Q: The target is a sulfurtransferase TusA family protein: MHPEADRIIDAVGLYCPEPVLKLAEAFKTMESGRTLMITADDPGSLEDIPAWCRRTGNELVSIEEKDSIICAIIRKTSK

The starting binder is a nanobody, numbered sequentially along its chain: QVQLVESGGGVVQAGGSLRLSCAASGSSLRVIIVAWYRQAPGNVRRLVAAIILPFDLTNYEDSVRGRFTISRDNAENTVSLQMNSLKPEDTAIYYCNVKTKLRGSRTVYESWGQGTQVTVSS

The two are predicted to dock like this:
Amino acid sequence: MHPEADRIIDAVGLYCPEPVLKLAEAFKTMESGRTLMITADDPGSLEDIPAWCRRTGNELVSIEEKDSIICAIIRKTSK
Amino acid sequence: QVQLVESGGGVVQAGGSLRLSCAASGSSLRVIIVAWYRQAPGNVRRLVAAIILPFDLTNYEDSVRGRFTISRDNAENTVSLQMNSLKPEDTAIYYCNVKTKLRGSRTVYESWGQGTQVTVSS
Repeated sequence: MHPEADRIIDAVGLYCPEPVLKLAEAFKTMESGRTLMITADDPGSLEDIPAWCRRTGNELVSIEEKDSIICAIIRKTSK
Repeated sequence: QVQLVESGGGVVQAGGSLRLSCAASGSSLRVIIVAWYRQAPGNVRRLVAAIILPFDLTNYEDSVRGRFTISRDNAENTVSLQMNSLKPEDTAIYYCNVKTKLRGSRTVYESWGQGTQVTVSS
């Protein structure tokens, strides 16, 4: 069961590094403690999204893949 | 490849309800994500709600959460946006966006509806 997130962005159809760039752009305007769901289909996102979370200090709440679609939920915990 | 038919817009008083529909037809491509976007005058088109079909997940922008419900009708290949407790700030052109995927391929196709006007008067 996936919790709902406070925002959603859609990166399906985008190739590395564009999903992570879209994620970073969305986080610029997010308040600390809020969550964002991102959807993607570039298989590199399975590695790139967790790496981005570690690098930026944000919490990866979940990441799953089904039918070649990746759905990740990230909480803004930096600053 | 995918033909989209949007319907259900109109003029309604604040506090009222409307139901938008988006029917996809014409292609054997798998529908992966259906989303509704809206564009108010002078603003960019913004995501309102999405249903992610492989996960059977829905999600919403904060400003509509609890008031709008996106759902699908499996029998009719239709995705609907039920809009309740409408406010004047919900006034916008609403666009259906559909992403489809060819089986066995990374190729993603994106289709947009032509837009349907929703006007909420006080």

A: Every structure and binding effect here is a model's prediction, presumably a reasonable guess, but never a measurement.

Q: The first trial makes binder mutations I33S and R106G. I33 touches target V12 and T39; R106 lies against target Y15, D42 and P43 and salt-bridges D41. If the nanobody acquires both, which way would binding move?

A: Far downward, most likely, with no reliable pose. Losing both a hydrophobic contact and a charge pair could explain it.

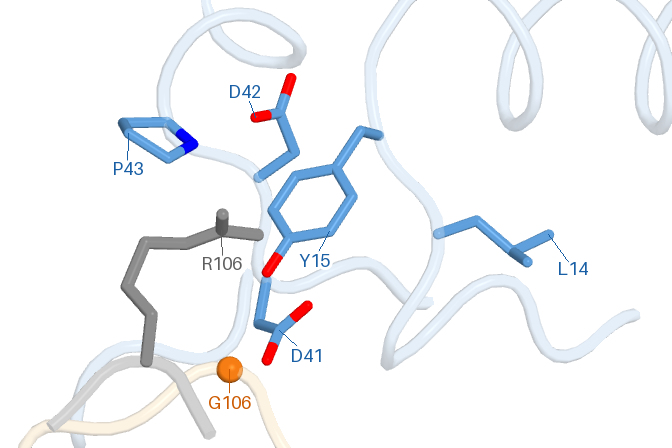
R106G near target Y15, D41 and D42, with the old side chain gray, the new orange and target residues blue. Only one of the repeated predictions is pictured each time, with dashes for its possible hydrogen bonds; a bond that most other predictions lack is treated as absent in the text.

Q: Next come I33L, I52L and F55Y. Binder I33 touches target V12 and T39, I52 touches T39, and F55 meets H2, E64 to K66, I69 and C71. Do they gain affinity?

A: No, predicted affinity drops. Binder Y55 hydrogen-bonds to the target backbone and L52 adds target C71, but L33 loses steady contact. The new bonds apparently cannot offset the lost packing.

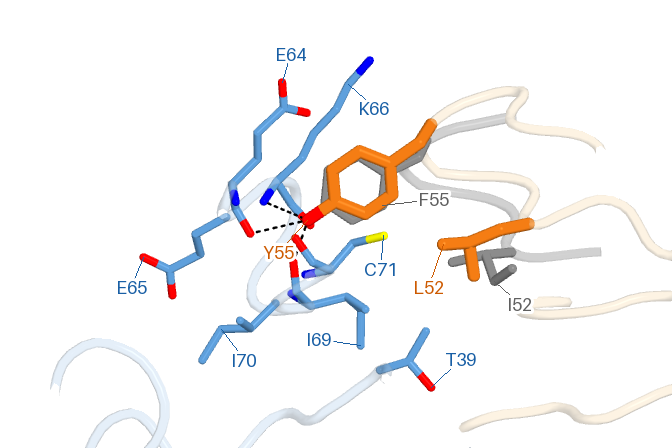
F55Y and I52L near target T39, E64, K66, I69 and C71.

Q: Is binding worse or better with I52W, N59M and R106W? Binder I52 touches target T39, N59 hydrogen-bonds to target A5's backbone, and R106 pairs with target D41.

A: Far worse, by prediction, and the complex cannot be placed confidently. Bulky tryptophans may not fit, and two polar anchors are removed, so the starting design remains the current lead.

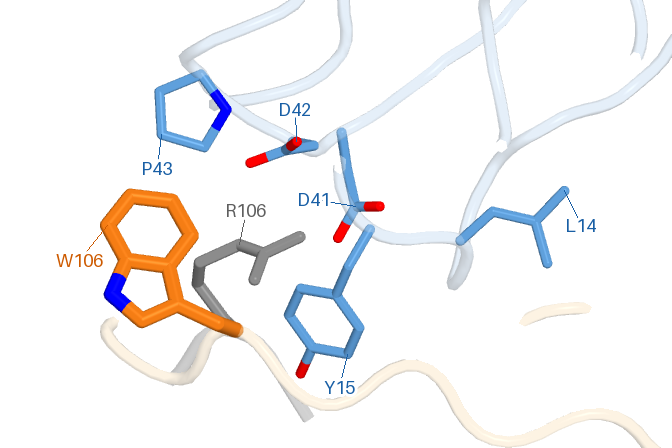
R106W, overlaid on the earlier pose, near target Y15, D41 and D42.

Q: Binder D56 has no steady contact, and V108 rests on target V12 and G13. Where would D56G with V108A send binding?

A: Sharply upward, most likely, making this the current lead. Binder G56 has no steady contact either, A108 keeps target V12, and binder R30 gains a salt bridge to target D67. Contacts explain little here; glycine may relax the CDR2 turn, or removing an acid may suit this acidic target.

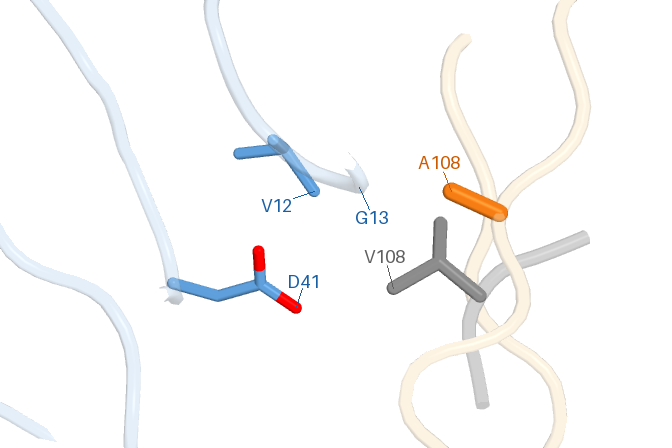
V108A near target V12, G13 and D41.

Q: Are I32L and L57H affinity-gaining mutations? Binder I32 touches target I69, and L57 touches target H2 and M37.

A: No, modelled affinity falls steeply. Binder L32 adds target V12, while H57 meets P3 and M37 and hydrogen-bonds to E64. Histidine may be too polar beside that methionine, though L32 could also be responsible.

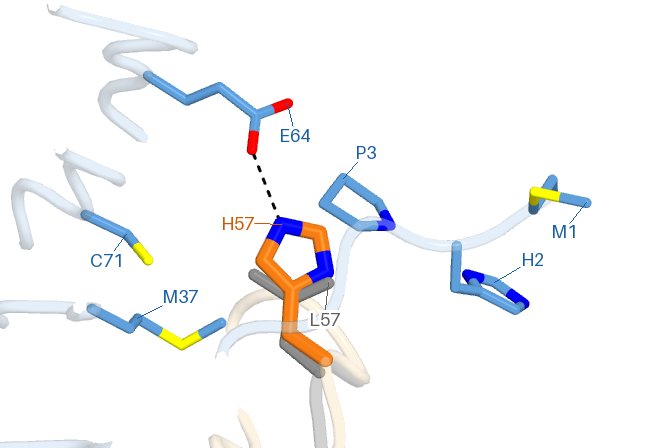
L57H near target H2, P3, M37 and E64.

Q: Binder R30 salt-bridges target D67, I52 touches target I8 and T39, and P54 touches target I69, with a backbone bond to K66. Do R30L, I52V and P54L make binding worse or better?

A: Better, as computed, and all three join the current lead. Binder L30 and L54 both meet target I69, L54 keeps the backbone bond, and V52 sits on target M37 and T39. Hydrophobic cover around I69 plausibly outweighs the lost salt bridge.

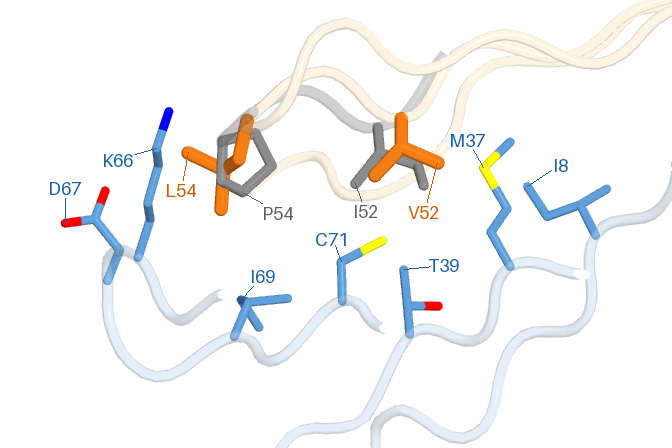
I52V and P54L near target M37, T39, K66 and I69.

Q: Suppose the current lead acquires V31I and L57W. Binder V31 has no steady contact; L57 now touches target P3, M37, C71 and I73. Which way would binding go?

A: Upward, most likely, and both are kept. Binder W57 retains those partners and adds target S62, E64 and A72, while I31 stays out of contact. The broad ring probably covers these strands more fully, although its effect is not isolated.

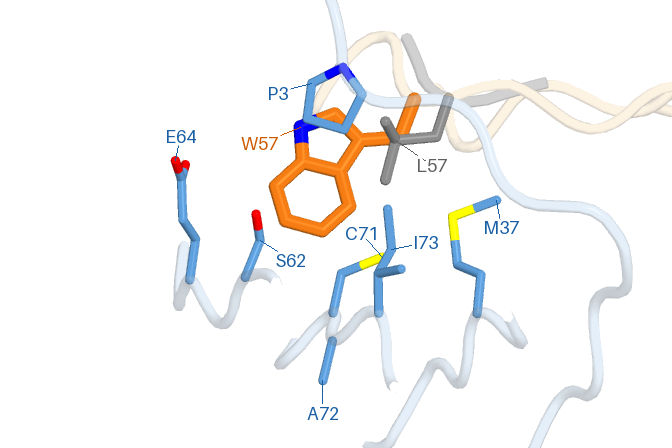
L57W near target P3, M37, E64, C71 and I73.

Q: Binder G56 only grazes target H2, and K99 lies against target D10. Is G56T with K99Y a gain in affinity?

A: No, a large loss is predicted. Binder T56 presses on target H2 and Y99 still meets D10, but binder F55 loses its backbone bond to H2. Threonine may strain the turn, and tyrosine offers no charge to complement the aspartate.

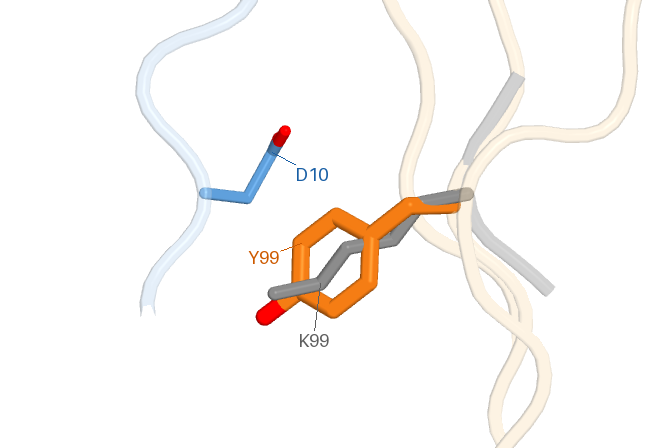
K99Y beside target D10.

Q: Is binding worse or better with F55Y and R106T? Binder F55 lies along target E64 to K66, I69 and C71; R106 now salt-bridges both target D41 and D42.

A: Much worse, the model suggests. Binder T106 hydrogen-bonds to target Y15 but cannot form those bridges. Binder Y55 trades some packing for bonds to the target backbone, and its hydroxyl may be costly to bury.

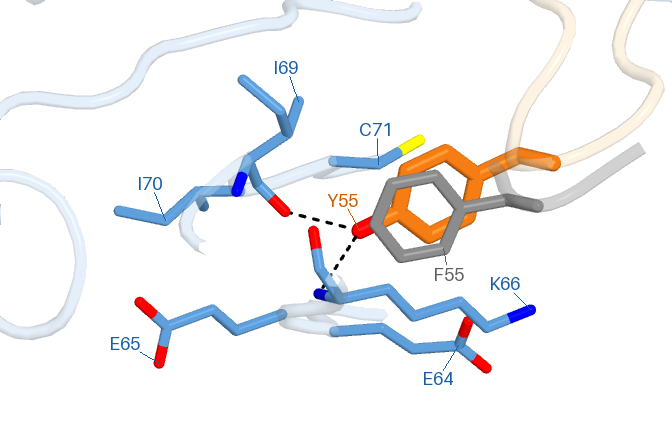
F55Y near target E64, K66, I69 and C71.

Q: Binder I32 touches target T39 and I69, V52 touches M37, T39 and C71, and F55 also covers I69 and C71. What direction would binding take with I32N, V52N and F55M?

A: Steeply downward, most likely; no trustworthy arrangement emerges. Polar asparagines probably suit this largely hydrophobic patch poorly, and methionine lacks the flat ring.

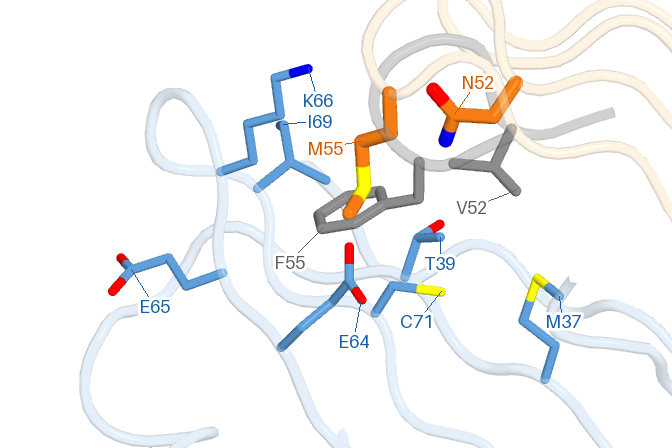
F55M and V52N near target M37, T39, I69 and C71.

Q: Do L29D and W57V raise affinity? Binder L29 has no steady contact, while W57 spans target P3, M37, S62, E64 and C71 to I73.

A: No, they are expected to reduce it. Binder D29 stays off the target, and V57 reaches only target P3 and M37. Valine seems too short to cover the strands.

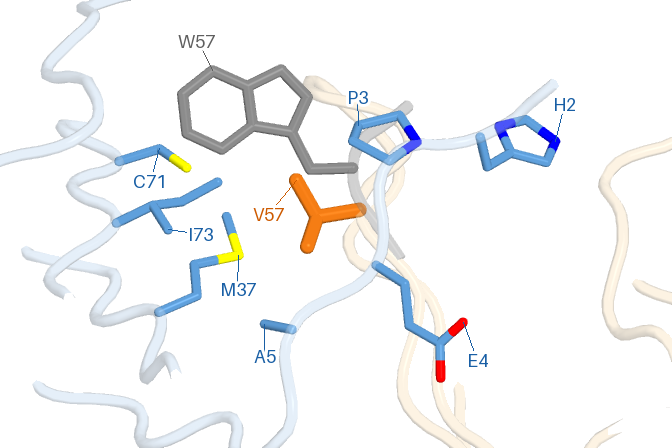
W57V near target P3, M37, C71 and I73.

Q: Now W57V comes with K99N and A108P. Besides W57's broad patch, binder K99 touches target D10 and A108 touches target V12. Worse or better?

A: Far worse, in the prediction. Binder V57 again misses target C71 and I73, N99 hardly reaches D10, and P108 shifts to G13. The CDR3 changes probably compound the loss of the ring.

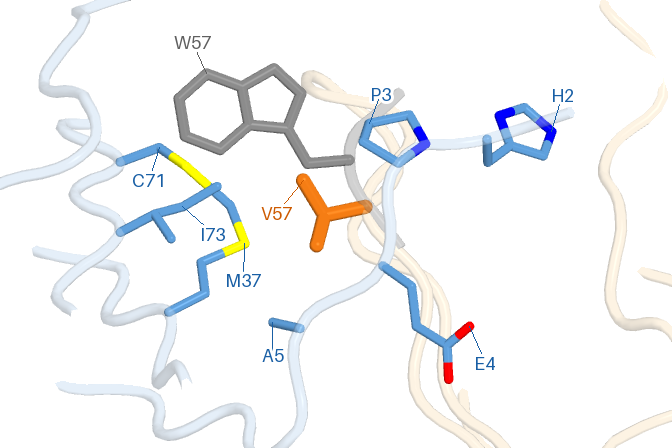
W57V near target P3, E4, M37 and I73.

Q: Binder V52 sits on target M37, T39 and C71, and G56 skims target H2. With V52I and G56T, where would binding head?

A: Downward, most likely. Binder I52 gains target I8 but loses C71, and T56 still only brushes H2. As in the other G56T trial, binder F55's backbone bond to H2 disappears, hinting that the turn prefers glycine.

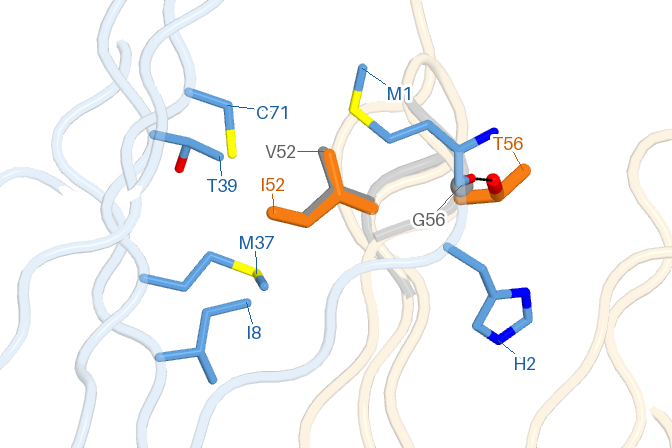
V52I and G56T near target H2, I8, M37, T39 and C71.

Q: Does pairing W57V with T107D gain affinity? Binder W57 covers the strands around target M37 and I73; T107 has no steady contact.

A: No, computed affinity declines. Binder D107 makes no steady contact, and V57 keeps just target P3 and M37. Every W57V trial loses ground, which points to the missing tryptophan.

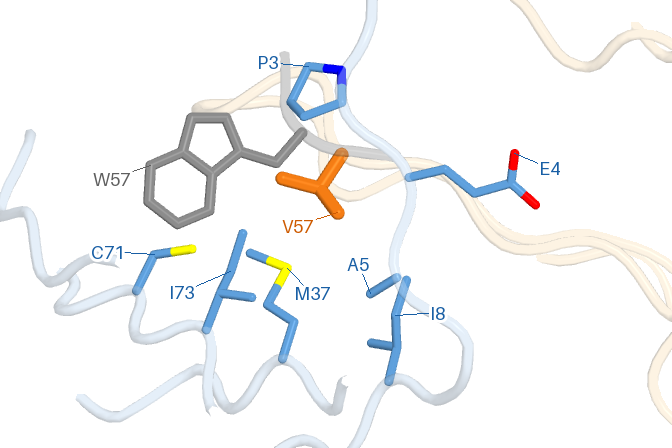
W57V near target P3, I8, M37 and I73.

Q: Is binding worse or better with L54P, F55W and R106S? Binder L54 touches target D67 and I69, F55 lies between target E64 and C71, and R106 pairs with target D41 and D42.

A: Far worse, by prediction, with the pose left uncertain. The starting design accommodates proline at 54, so an oversized ring at 55 or the lost arginine is the likelier cause.

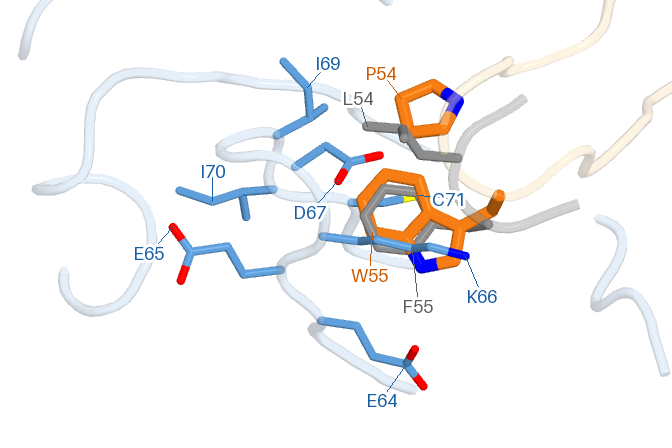
F55W and L54P near target E64, K66, D67 and I69.

Q: What if the current lead takes F55Y and G56V? Binder F55 rests on target E64 to K66, I69 and C71, and G56 scarcely meets target H2.

A: Binding most likely falls a long way. Binder Y55 hydrogen-bonds to the backbone of target E64, K66 and I69, and V56 contacts H2. Burying a hydroxyl and stiffening the turn may cost more than these contacts return.

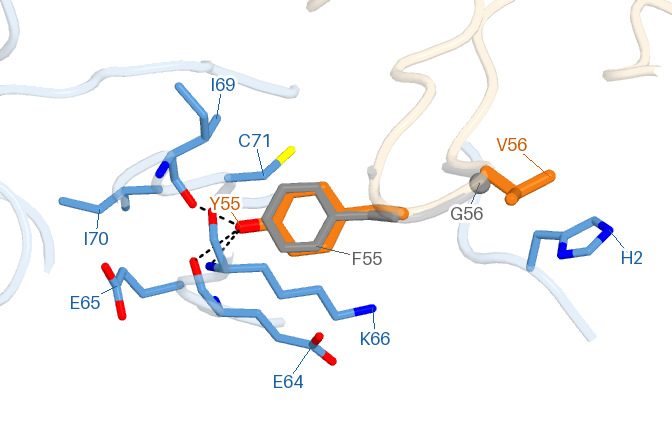
F55Y and G56V near target H2, E64, K66 and I69.

Q: Binder N59 hydrogen-bonds to the backbone of target A5 and D6, and K99 touches target D10. Are N59Y and K99D a gain?

A: No, predicted affinity drops sharply. Binder Y59 lies on target D6, R7 and I8 without those bonds, and D99 puts negative charge beside target D10. Both plausibly hurt.

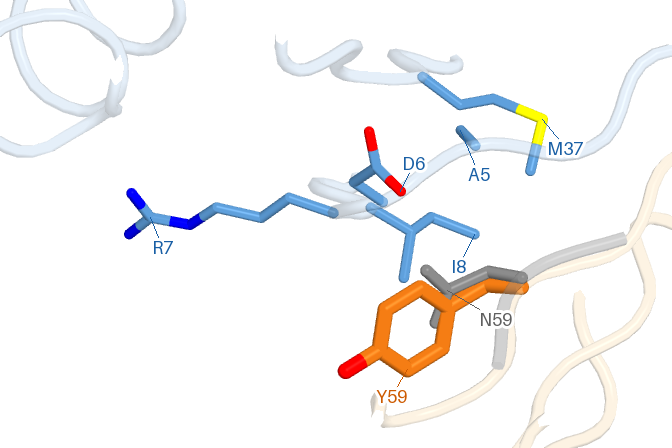
N59Y near target A5, D6, R7 and I8.

Q: Binder I33 touches target I8 and D10, and L54 touches target D67 and I69. Worse or better with I33R and L54W?

A: Much worse, as modelled. Binder R33 finds no steady partner, W54 touches only target K66, and binder L30 loses target I69. The larger side chains seem to disrupt the hydrophobic packing.

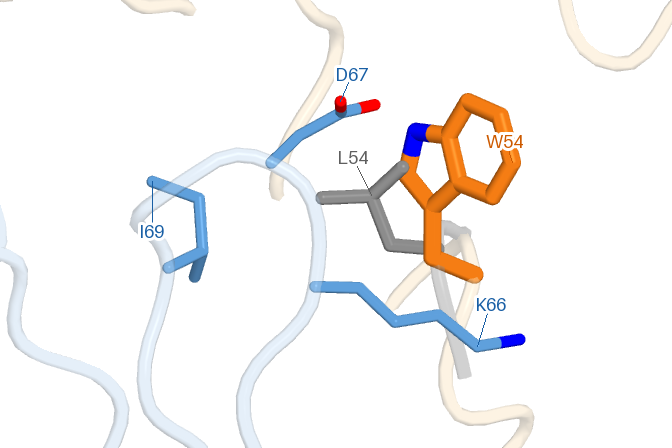
L54W near target K66, D67 and I69.

Q: Which design is best overall, and what does this target want?

A: The design from the seventh trial, carrying R30L, V31I, I52V, P54L, D56G, L57W and V108A, is predicted to bind far better than the start: QVQLVESGGGVVQAGGSLRLSCAASGSSLLIIIVAWYRQAPGNVRRLVAAIVLLFGWTNYEDSVRGRFTISRDNAENTVSLQMNSLKPEDTAIYYCNVKTKLRGSRTAYESWGQGTQVTVSS

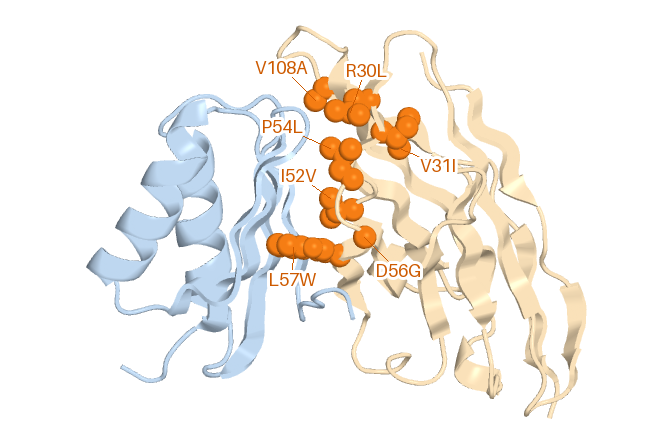
The final complex, with the target pale blue, the binder pale orange and side chains differing from the start as orange spheres.

A: The predictions favor hydrophobic cover on the target's strands: binder W57 over target M37, C71 and I73; binder F55 along target E64 to K66; binder L30, I32 and L54 around target I69; and compact binder V52 and I33 against target T39 and I8, respectively. They also favor glycine at binder 56 and a small residue at 108.

Around that patch, they favor binder N59 bonding to the target backbone, K99 beside target D10, and R106 pairing with target D41 and D42. Since every trial combines mutations, these preferences are inferences. The predictions argue against polar residues in the hydrophobic patch, tyrosine at binder 55, tryptophan at 52, 54 or 55, branched side chains at 56, valine at 57, and removing the positive charge at 99 or 106.